# A nanobody at the surface of a YcgL domain

## The starting complex

The target is the bacterial YcgL domain-containing protein CSA09_01350, and the binder is a 121-residue nanobody.

Target sequence: MQCTVYKSTKKQDAYIYIAIKDDFSCVPESLLKLFGEPVHVMDLDLQPERKLAQEKTAEVLQNLGEQGWHLQMPRENNWGMIKH

Starting design: QVQLVESGGGLVQAGGSLRLSCAASGFTSIILIFRWYRQAPGKEREWVAAIYWEGGRTYYADSVKGRFTISRDNAKNTVYLQMNSLKPEDTAVYYCNVLEIDADLNQYTYWGQGTQVTVSA

The two are predicted to dock like this:
């Protein structure tokens, strides 16, 4: 699946994947305001077998298929957010 | 904090209609999207429909397009799923889901307990 990765200008190490290059119409307006102006990072051919450094490929593919975007946040060492 | 309460499920004959409601409360962040999912016995949970809170844009799974309509009442923080032309294949537990985001871009997802829809032949 083709997608495009942009980085946030307002939140360090936050990225958004977009299913249709340069088309942010599927991204909620309030999210875009918080994300800031997107800065292009790379075009990506995302296959189920491809491993991403900080995300689960299956989750990215599901979000791109269901909503057209996927927001990747930096990893946190904060146990209050990750504990099961 | 966020609580989602589904209602409106029941037993209906094929070709009939039902309207599901999802009443939401306890939001402390920005509401982005309400969604309906469903899960039939022995199957994976599947996405059904979504409505963007701001702007009201709607999206549907192919299996329900033209038969189901998602809508909202922002004053009541309530989302509806109008299900028409129901088929036995629509039998499932239907779940309401909401996506919130805070000012730091942290995403929060909440689920209701589900409401049973049974469509008889």
């Amino acid at each position: 699946m083709q997608c495009t990765v942009y980085k946030s200008t307002k939140k360090q190490d936050a990225y958004i994947y977009i299913a249709i290059k340069d088309d942010f119409s599927c991204v909620p307006e309030s999210l875009l305001k918080l994300f800031g102006e997107p800065v292009h990072v790379m075009d990506l051919d995302l296959q189920p077998e491809r491993k991403l450094a900080q995300e689960k490929t299956a989750e990215v593919l599901q979000n791109l298929g269901e909503q057209g975007w996927h927001l990747q946040m930096p990893r946190e060492n904060n146990w209050g957010m990750i504990k099961h | 904090q966020v609580q989602l309460v589904e209602s409106g499920g029941g037993l209906v004959q094929a070709g009939g209609s039902l309207r599901l409601s999802c009443a939401a409360s306890g939001f402390t962040s920005i509401i982005l999207i309400f969604r309906w999912y469903r899960q039939a016995p022995g199957k994976e949970r599947e996405w059904v429909a979504a409505i963007y809170w701001e702007g009201g844009r709607t999206y549907y799974a192919d299996s329900v397009k033209g038969r189901f309509t998602i809508s909202r009442d922002n004053a009541k923080n309530t989302v509806y799923l109008q299900m028409n032309s129901l088929k036995p294949e629509d039998t499932a537990v239907y779940y309401c889901n909401v996506l919130e985001i805070d000012a730091d871009l942290n995403q929060y997802t909440y689920w209701g307990q589900g409401t049973q829809v049974t469509v008889s032949a």

Every structure and outcome here is computed, and none rests on a binding measurement. Numbering is sequential along each chain and follows no antibody scheme.

The nanobody's CDR1 and CDR2 loops lie against the target stretch from Ser25 to Leu31. Its Arg35 and framework residues Tyr37 and Trp47 meet the helix bearing target Glu66 and Gln67. CDR3 reaches the strand carrying target Trp69 and Leu71, and sets Leu105 among target Lys11, Leu34, Phe35 and Met73. Each mutant is made from, and compared with, the best design so far, called the parent.

## CDR1 and CDR2 around target Pro28

The first mutant has serine in place of binder Ile30, phenylalanine in place of Ile31, arginine in place of Trp53 and aspartate in place of Glu54. Ile30 grazes target Ser30 and Leu34, while Ile31 and Trp53 make no lasting contact. Glu54 hydrogen-bonds to target Ser30, close to the like-charged Glu29. Per the model, binding moves sharply downward. No reliable pose emerges, and the loss cannot be assigned to one substitution.

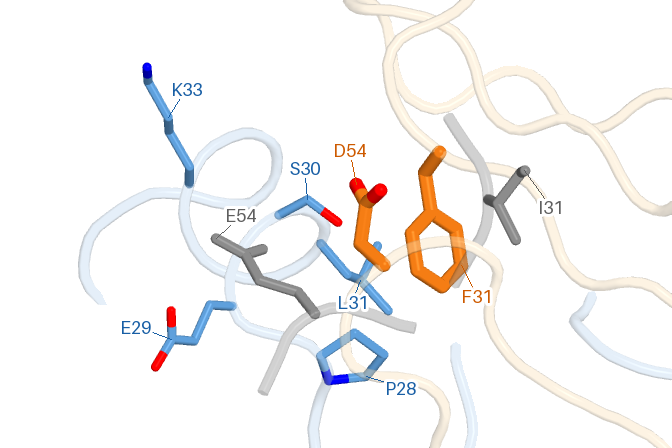
Aspartate at binder position 54 and phenylalanine at 31 near target Pro28 to Leu31, with old side chains gray, new ones orange and target residues blue. Throughout, dashed lines are the polar contacts of just the one model drawn; only those that persist from model to model count as bonds in the text.

The next mutant has methionine in place of binder Leu32, which rests against target Pro28 and Leu31. The prediction flags a large affinity gain, and this mutant becomes the parent. Met32 itself has no stable contact, but binder Ile31 now lies against target Pro28, Ser30 and Leu31. The benefit is probably indirect, with the loop settling so that Ile31 covers this largely nonpolar patch.

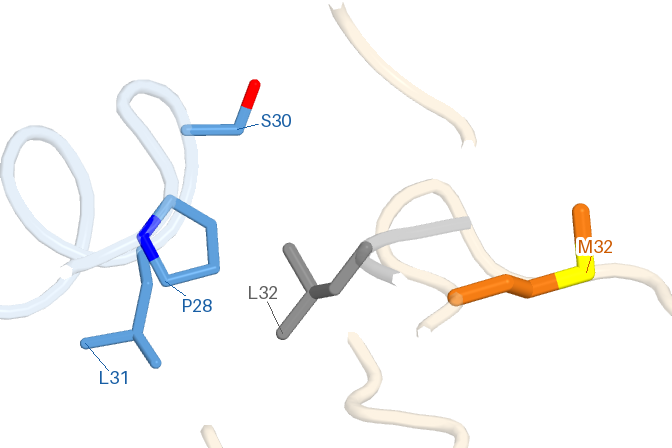
Methionine in place of binder Leu32, beside target Pro28, Ser30 and Leu31.

Asparagine in place of that Ile31 is combined with proline in place of Glu54, lysine in place of Arg57 and phenylalanine in place of Tyr108. Glu54 hydrogen-bonds to target Ser30, Arg57 bonds to the target Ser25 backbone, and Tyr108 is free. Where these substitutions are made, predicted affinity falls steeply. The model cannot place the binder with confidence. Losing both nonpolar contact and hydrogen bonds is a plausible cause.

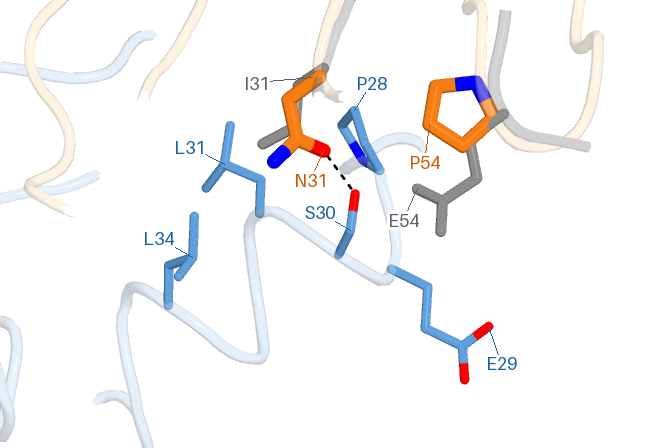
Asparagine at binder position 31 and proline at 54, with target Pro28 to Leu31 and Leu34.

Another mutant carries alanine in place of Ile33, arginine in place of Glu54, proline in place of Asn106 and isoleucine in place of Gln107. Ile33 contacts target Pro28 and Trp69, Glu54 bonds to target Ser30, Asn106 is unengaged, and Gln107 bonds to the target Leu71 backbone. This mutant is predicted to bind far less strongly than the parent. Its pose is uncertain, so any attraction between Arg54 and target Glu29 cannot be judged.

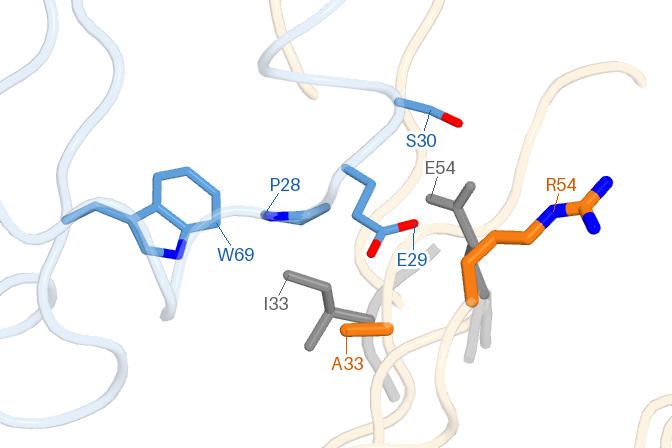
Arginine at binder position 54 and alanine at 33, laid onto the earlier pose beside target Pro28, Glu29, Ser30 and Trp69.

Binder Tyr52 leans on target Cys26 and Pro28, and hydrogen-bonds to Trp69 and the Cys26 backbone. Asparagine in place of Tyr52 shifts modelled binding unfavorably. Of those contacts, only the Cys26 bond survives. Binder Arg57 also releases target Ser25, although Ile30 and Glu54 gain contacts with target Ser30 and Glu29, respectively. In this parent, the gains apparently do not repay the loss of the ring.

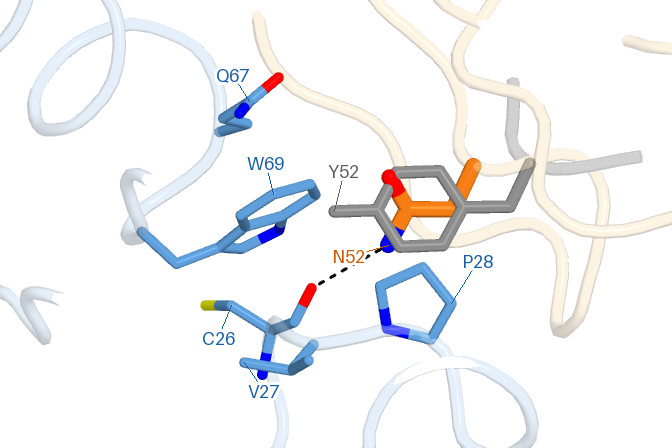
Asparagine in place of binder Tyr52, near target Cys26, Pro28 and Trp69.

## CDR3 along the target strand

Binder Gln107 lies against target Leu71 and bonds to its backbone. Arginine in place of Gln107 seems, by prediction, to hurt binding. It forms salt bridges with target Glu55 and Glu59 and touches Met73, but gives up Leu71. Binder Ile101 gains Leu71, while Leu105 loses Met73. Exposed salt bridges often yield little, and these may not offset the lost backbone bond.

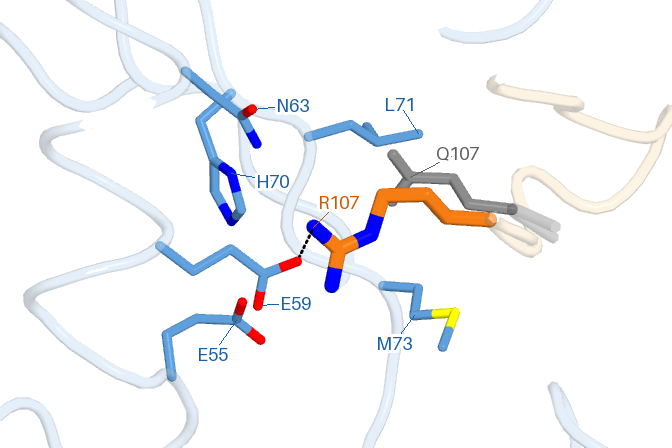
Arginine in place of binder Gln107, among target Glu55, Glu59, Leu71 and Met73.

Binder Leu99 only brushes target Gln67 and Trp69. With tyrosine in place of Leu99, computed binding moves neither up nor down, and the parent is kept. The ring meets Trp69, binder Ile101 reaches target Leu71, and the Asp104 backbone bonds to target Lys11. These added contacts bring no evident benefit.

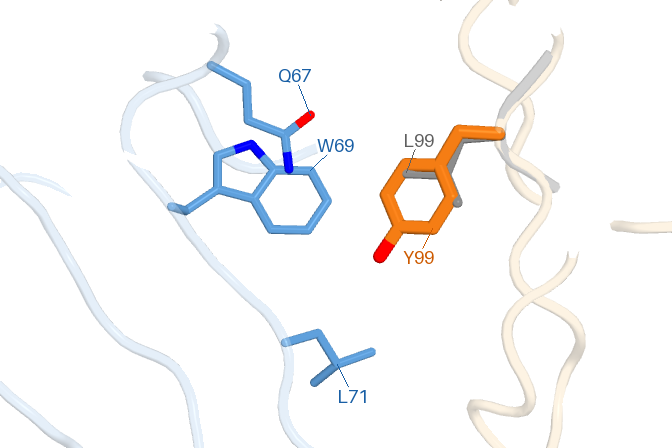
Tyrosine in place of binder Leu99, next to target Gln67, Trp69 and Leu71.

## The Glu66 helix and the flanking loops

The next mutant has valine in place of Ile33, lysine in place of Arg35, asparagine in place of Tyr52 and serine in place of Tyr110. Ile33 and Tyr52 both contact target Pro28 and Trp69, and Tyr52 also holds Cys26. Arg35 now only skims target Gln67, and Tyr110 is free. The model flags an affinity gain, and all four substitutions are carried forward.

Lys35 forms a salt bridge with target Glu66 and a hydrogen bond to Gln67. Val33 is in loose contact, Asn52 keeps the Cys26 bond, and Ser110 stays free. Binder Tyr37 gains a bond to target Gln62, and Glu54 closes on target Glu29 and Ser30. Lys35 is a plausible contributor, but it is not isolated here. Asn52, unfavorable alone, is at least tolerated in this combination.

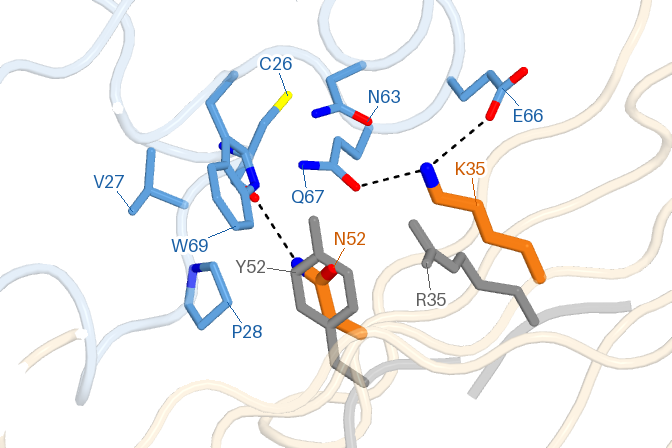
Asparagine at binder position 52 and lysine at 35, with target Cys26, Pro28, Glu66, Gln67 and Trp69.

Binder Ile31 still covers target Pro28, Ser30 and Leu31. Where valine is put in place of Ile31, predicted affinity slips. Valine touches the same residues, so the contacts do not explain the loss. With one carbon fewer, it may fill the patch less completely.

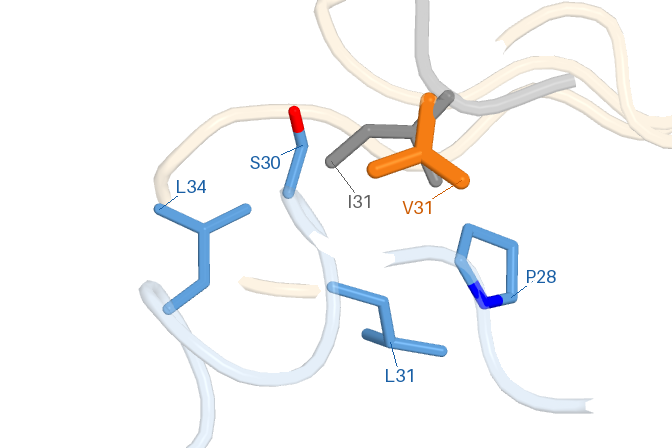
Valine in place of binder Ile31, against target Pro28, Ser30 and Leu31.

Asparagine in place of binder Lys35 alters the partner of target Glu66 and Gln67. The mutant is expected to bind far less strongly than the parent, and no dependable pose is found. A short, neutral side chain cannot keep the salt bridge, which suggests that both reach and charge matter here.

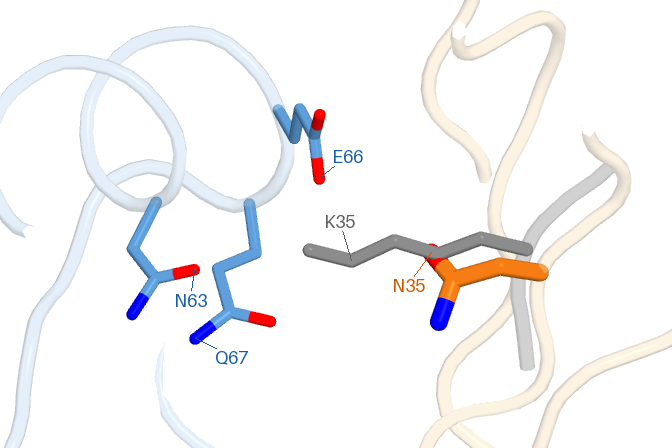
Asparagine in place of binder Lys35, facing target Asn63, Glu66 and Gln67.

Binder Asp104 sits at the fringe of target Lys11 and Met73. Serine in place of Asp104 leaves predicted binding about where it was, and is not retained. Serine makes equally faint contact, so the acidic group appears dispensable.

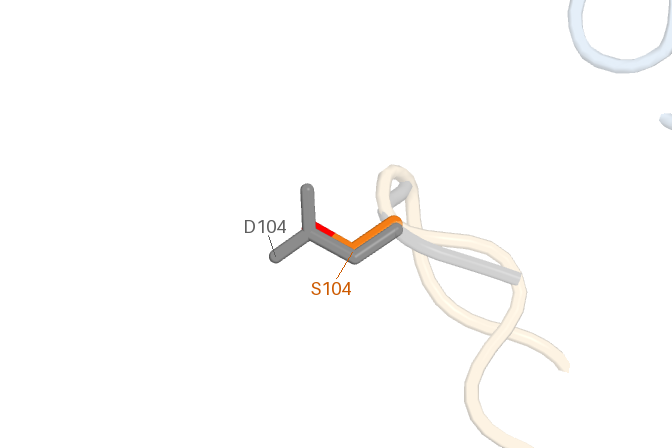
Serine in place of binder Asp104, with no target residue near enough to be drawn.

Binder Tyr59 rests on target Cys26. Asparagine in place of Tyr59 seems to help modelled binding, and this mutant becomes the parent. Asn59 hydrogen-bonds to the backbone of target Gly65 and Glu66. A small amide probably suits the exposed backbone near the end of this helix better than a ring does.

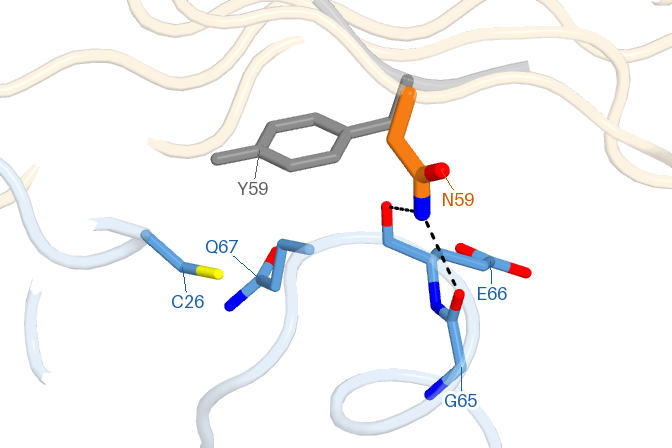
Asparagine in place of binder Tyr59, near target Cys26, Gly65, Glu66 and Gln67.

The following mutant has aspartate in place of Ile30, arginine in place of Lys35, arginine in place of Trp53 and lysine in place of Arg57. Ile30 grazes target Ser30, Lys35 grips target Glu66 and Gln67, and Trp53 is free. Arg57 bonds to target Ser25 and lies along Cys26. Per the model, binding moves downward.

Asp30 and Arg53 find no partner, Arg35 only skims the helix, and Lys57 keeps just Cys26. The bonds from binder Tyr37 to target Gln62 and from Asp104 to target Lys11 also vanish. Positive charge alone seems insufficient at position 35, though the other substitutions may share the blame.

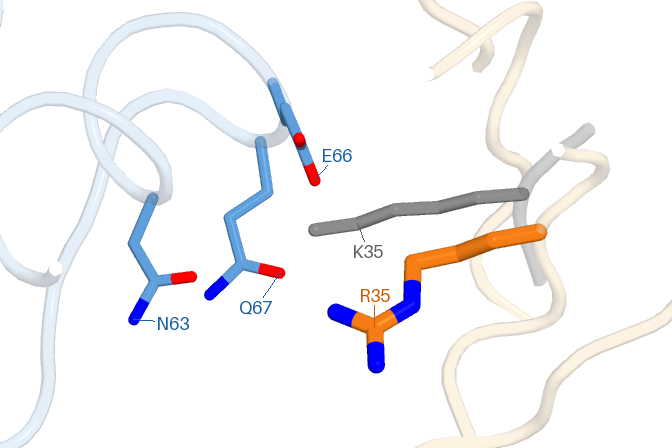
Arginine in place of binder Lys35, beside target Asn63, Glu66 and Gln67.

Phenylalanine in place of Ile30 is next combined with serine in place of Lys35, arginine in place of Asn59 and glutamate in place of Asp102. Lys35 and Asn59 both bond to the target helix, while Ile30 and Asp102 lightly touch target Ser30 and Leu34, respectively. The prediction flags a large affinity loss.

Ser35 and Phe30 make no lasting contact, and Glu102 remains marginal. Arg59 keeps the backbone bonds and adds contact with target Cys26, Glu66 and Gln67. Binder Leu99 gains target Trp69, but the bonds to target Gln62 and Lys11 are lost. Given the Asn35 result, removal of the lysine is the likeliest cause.

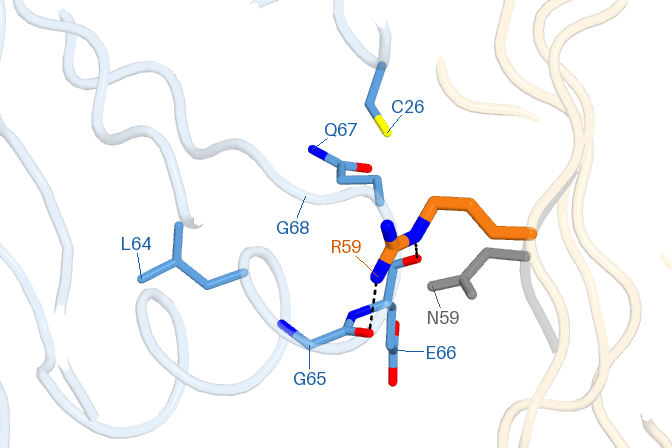
Arginine in place of binder Asn59, with target Cys26 and Gly65 to Gln67.

## Around target Trp69 and Lys11

A mutant with only nonpolar exchanges has leucine in place of Ile30, isoleucine in place of Val33, phenylalanine in place of Leu99 and valine in place of Ile101. Ile30 grazes target Ser30, and Val33 and Leu99 brush target Gln67 and Trp69. Ile101 fits against target Leu31, Trp69 and Leu71. Predicted affinity slips.

Ile33 and Phe99 both reach Trp69, but Leu30 is free and Val101 hardly meets its former partners. Binder Leu105 loses target Phe35, Lys35 no longer lies against target Gln67, and the bond to target Lys11 disappears. Shortening residue 101 may loosen CDR3, although that substitution is not tested alone.

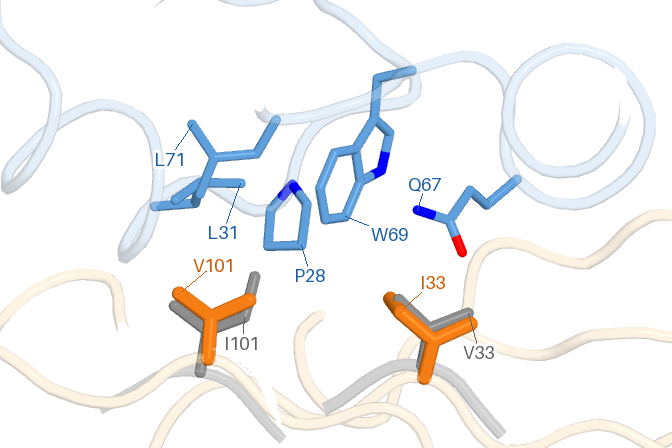
Valine at binder position 101 and isoleucine at 33, around target Leu31, Trp69 and Leu71.

In the parent, binder Asp104 bonds to target Lys11 through its backbone. With tryptophan in place of Asp104, the mutant is predicted to bind about as strongly as the parent, which is kept. The ring only skirts target Lys11 and Met73. As with serine, the side chain seems to matter little.

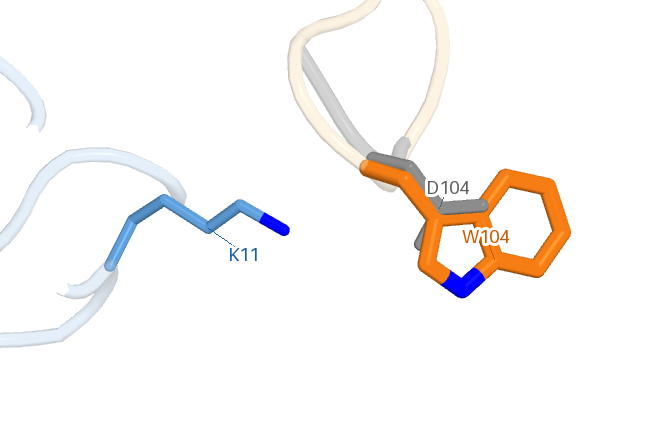
Tryptophan in place of binder Asp104, near target Lys11.

## What the target favors

The best design carries Met32, Val33, Lys35, Asn52, Asn59 and Ser110. It is predicted to bind far better than the start, with a confidently modelled interface.

Final design: QVQLVESGGGLVQAGGSLRLSCAASGFTSIIMVFKWYRQAPGKEREWVAAINWEGGRTNYADSVKGRFTISRDNAKNTVYLQMNSLKPEDTAVYYCNVLEIDADLNQYTSWGQGTQVTVSA

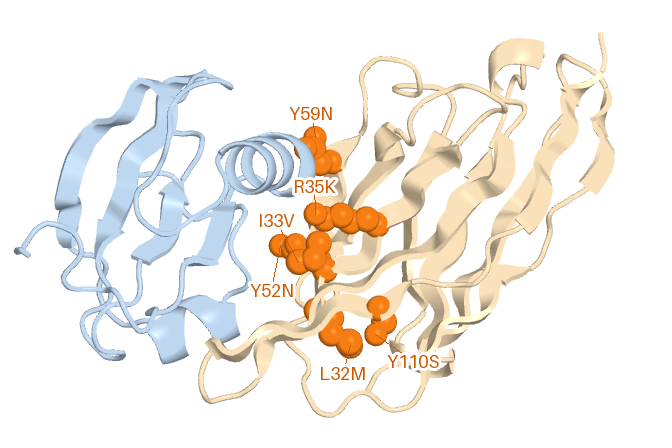
The final complex, with the target pale blue, the binder pale orange and side chains that differ from the start as orange spheres.

At the target's Glu66 helix, the predictions favor lysine at binder position 35 and asparagine at 59, with Tyr37 and Trp47 alongside. At the Pro28 patch they favor isoleucine at 31, supported by methionine at 32. Binder Asn52, Glu54 and Arg57 supply hydrogen bonds from target Ser25 to Ser30, although Asn52 is supported only in combination and the other two are never changed alone.

In CDR3, the favored design keeps nonpolar Ile101 and Leu105 against the target's hydrophobic residues, and Gln107 on the target Leu71 backbone. Position 104 tolerates small or large side chains, and tyrosine at 99 adds no predicted benefit. The predictions argue against short neutral residues at 35, a smaller side chain at 31 and possibly 101, and trading the backbone bond at 107 for salt bridges.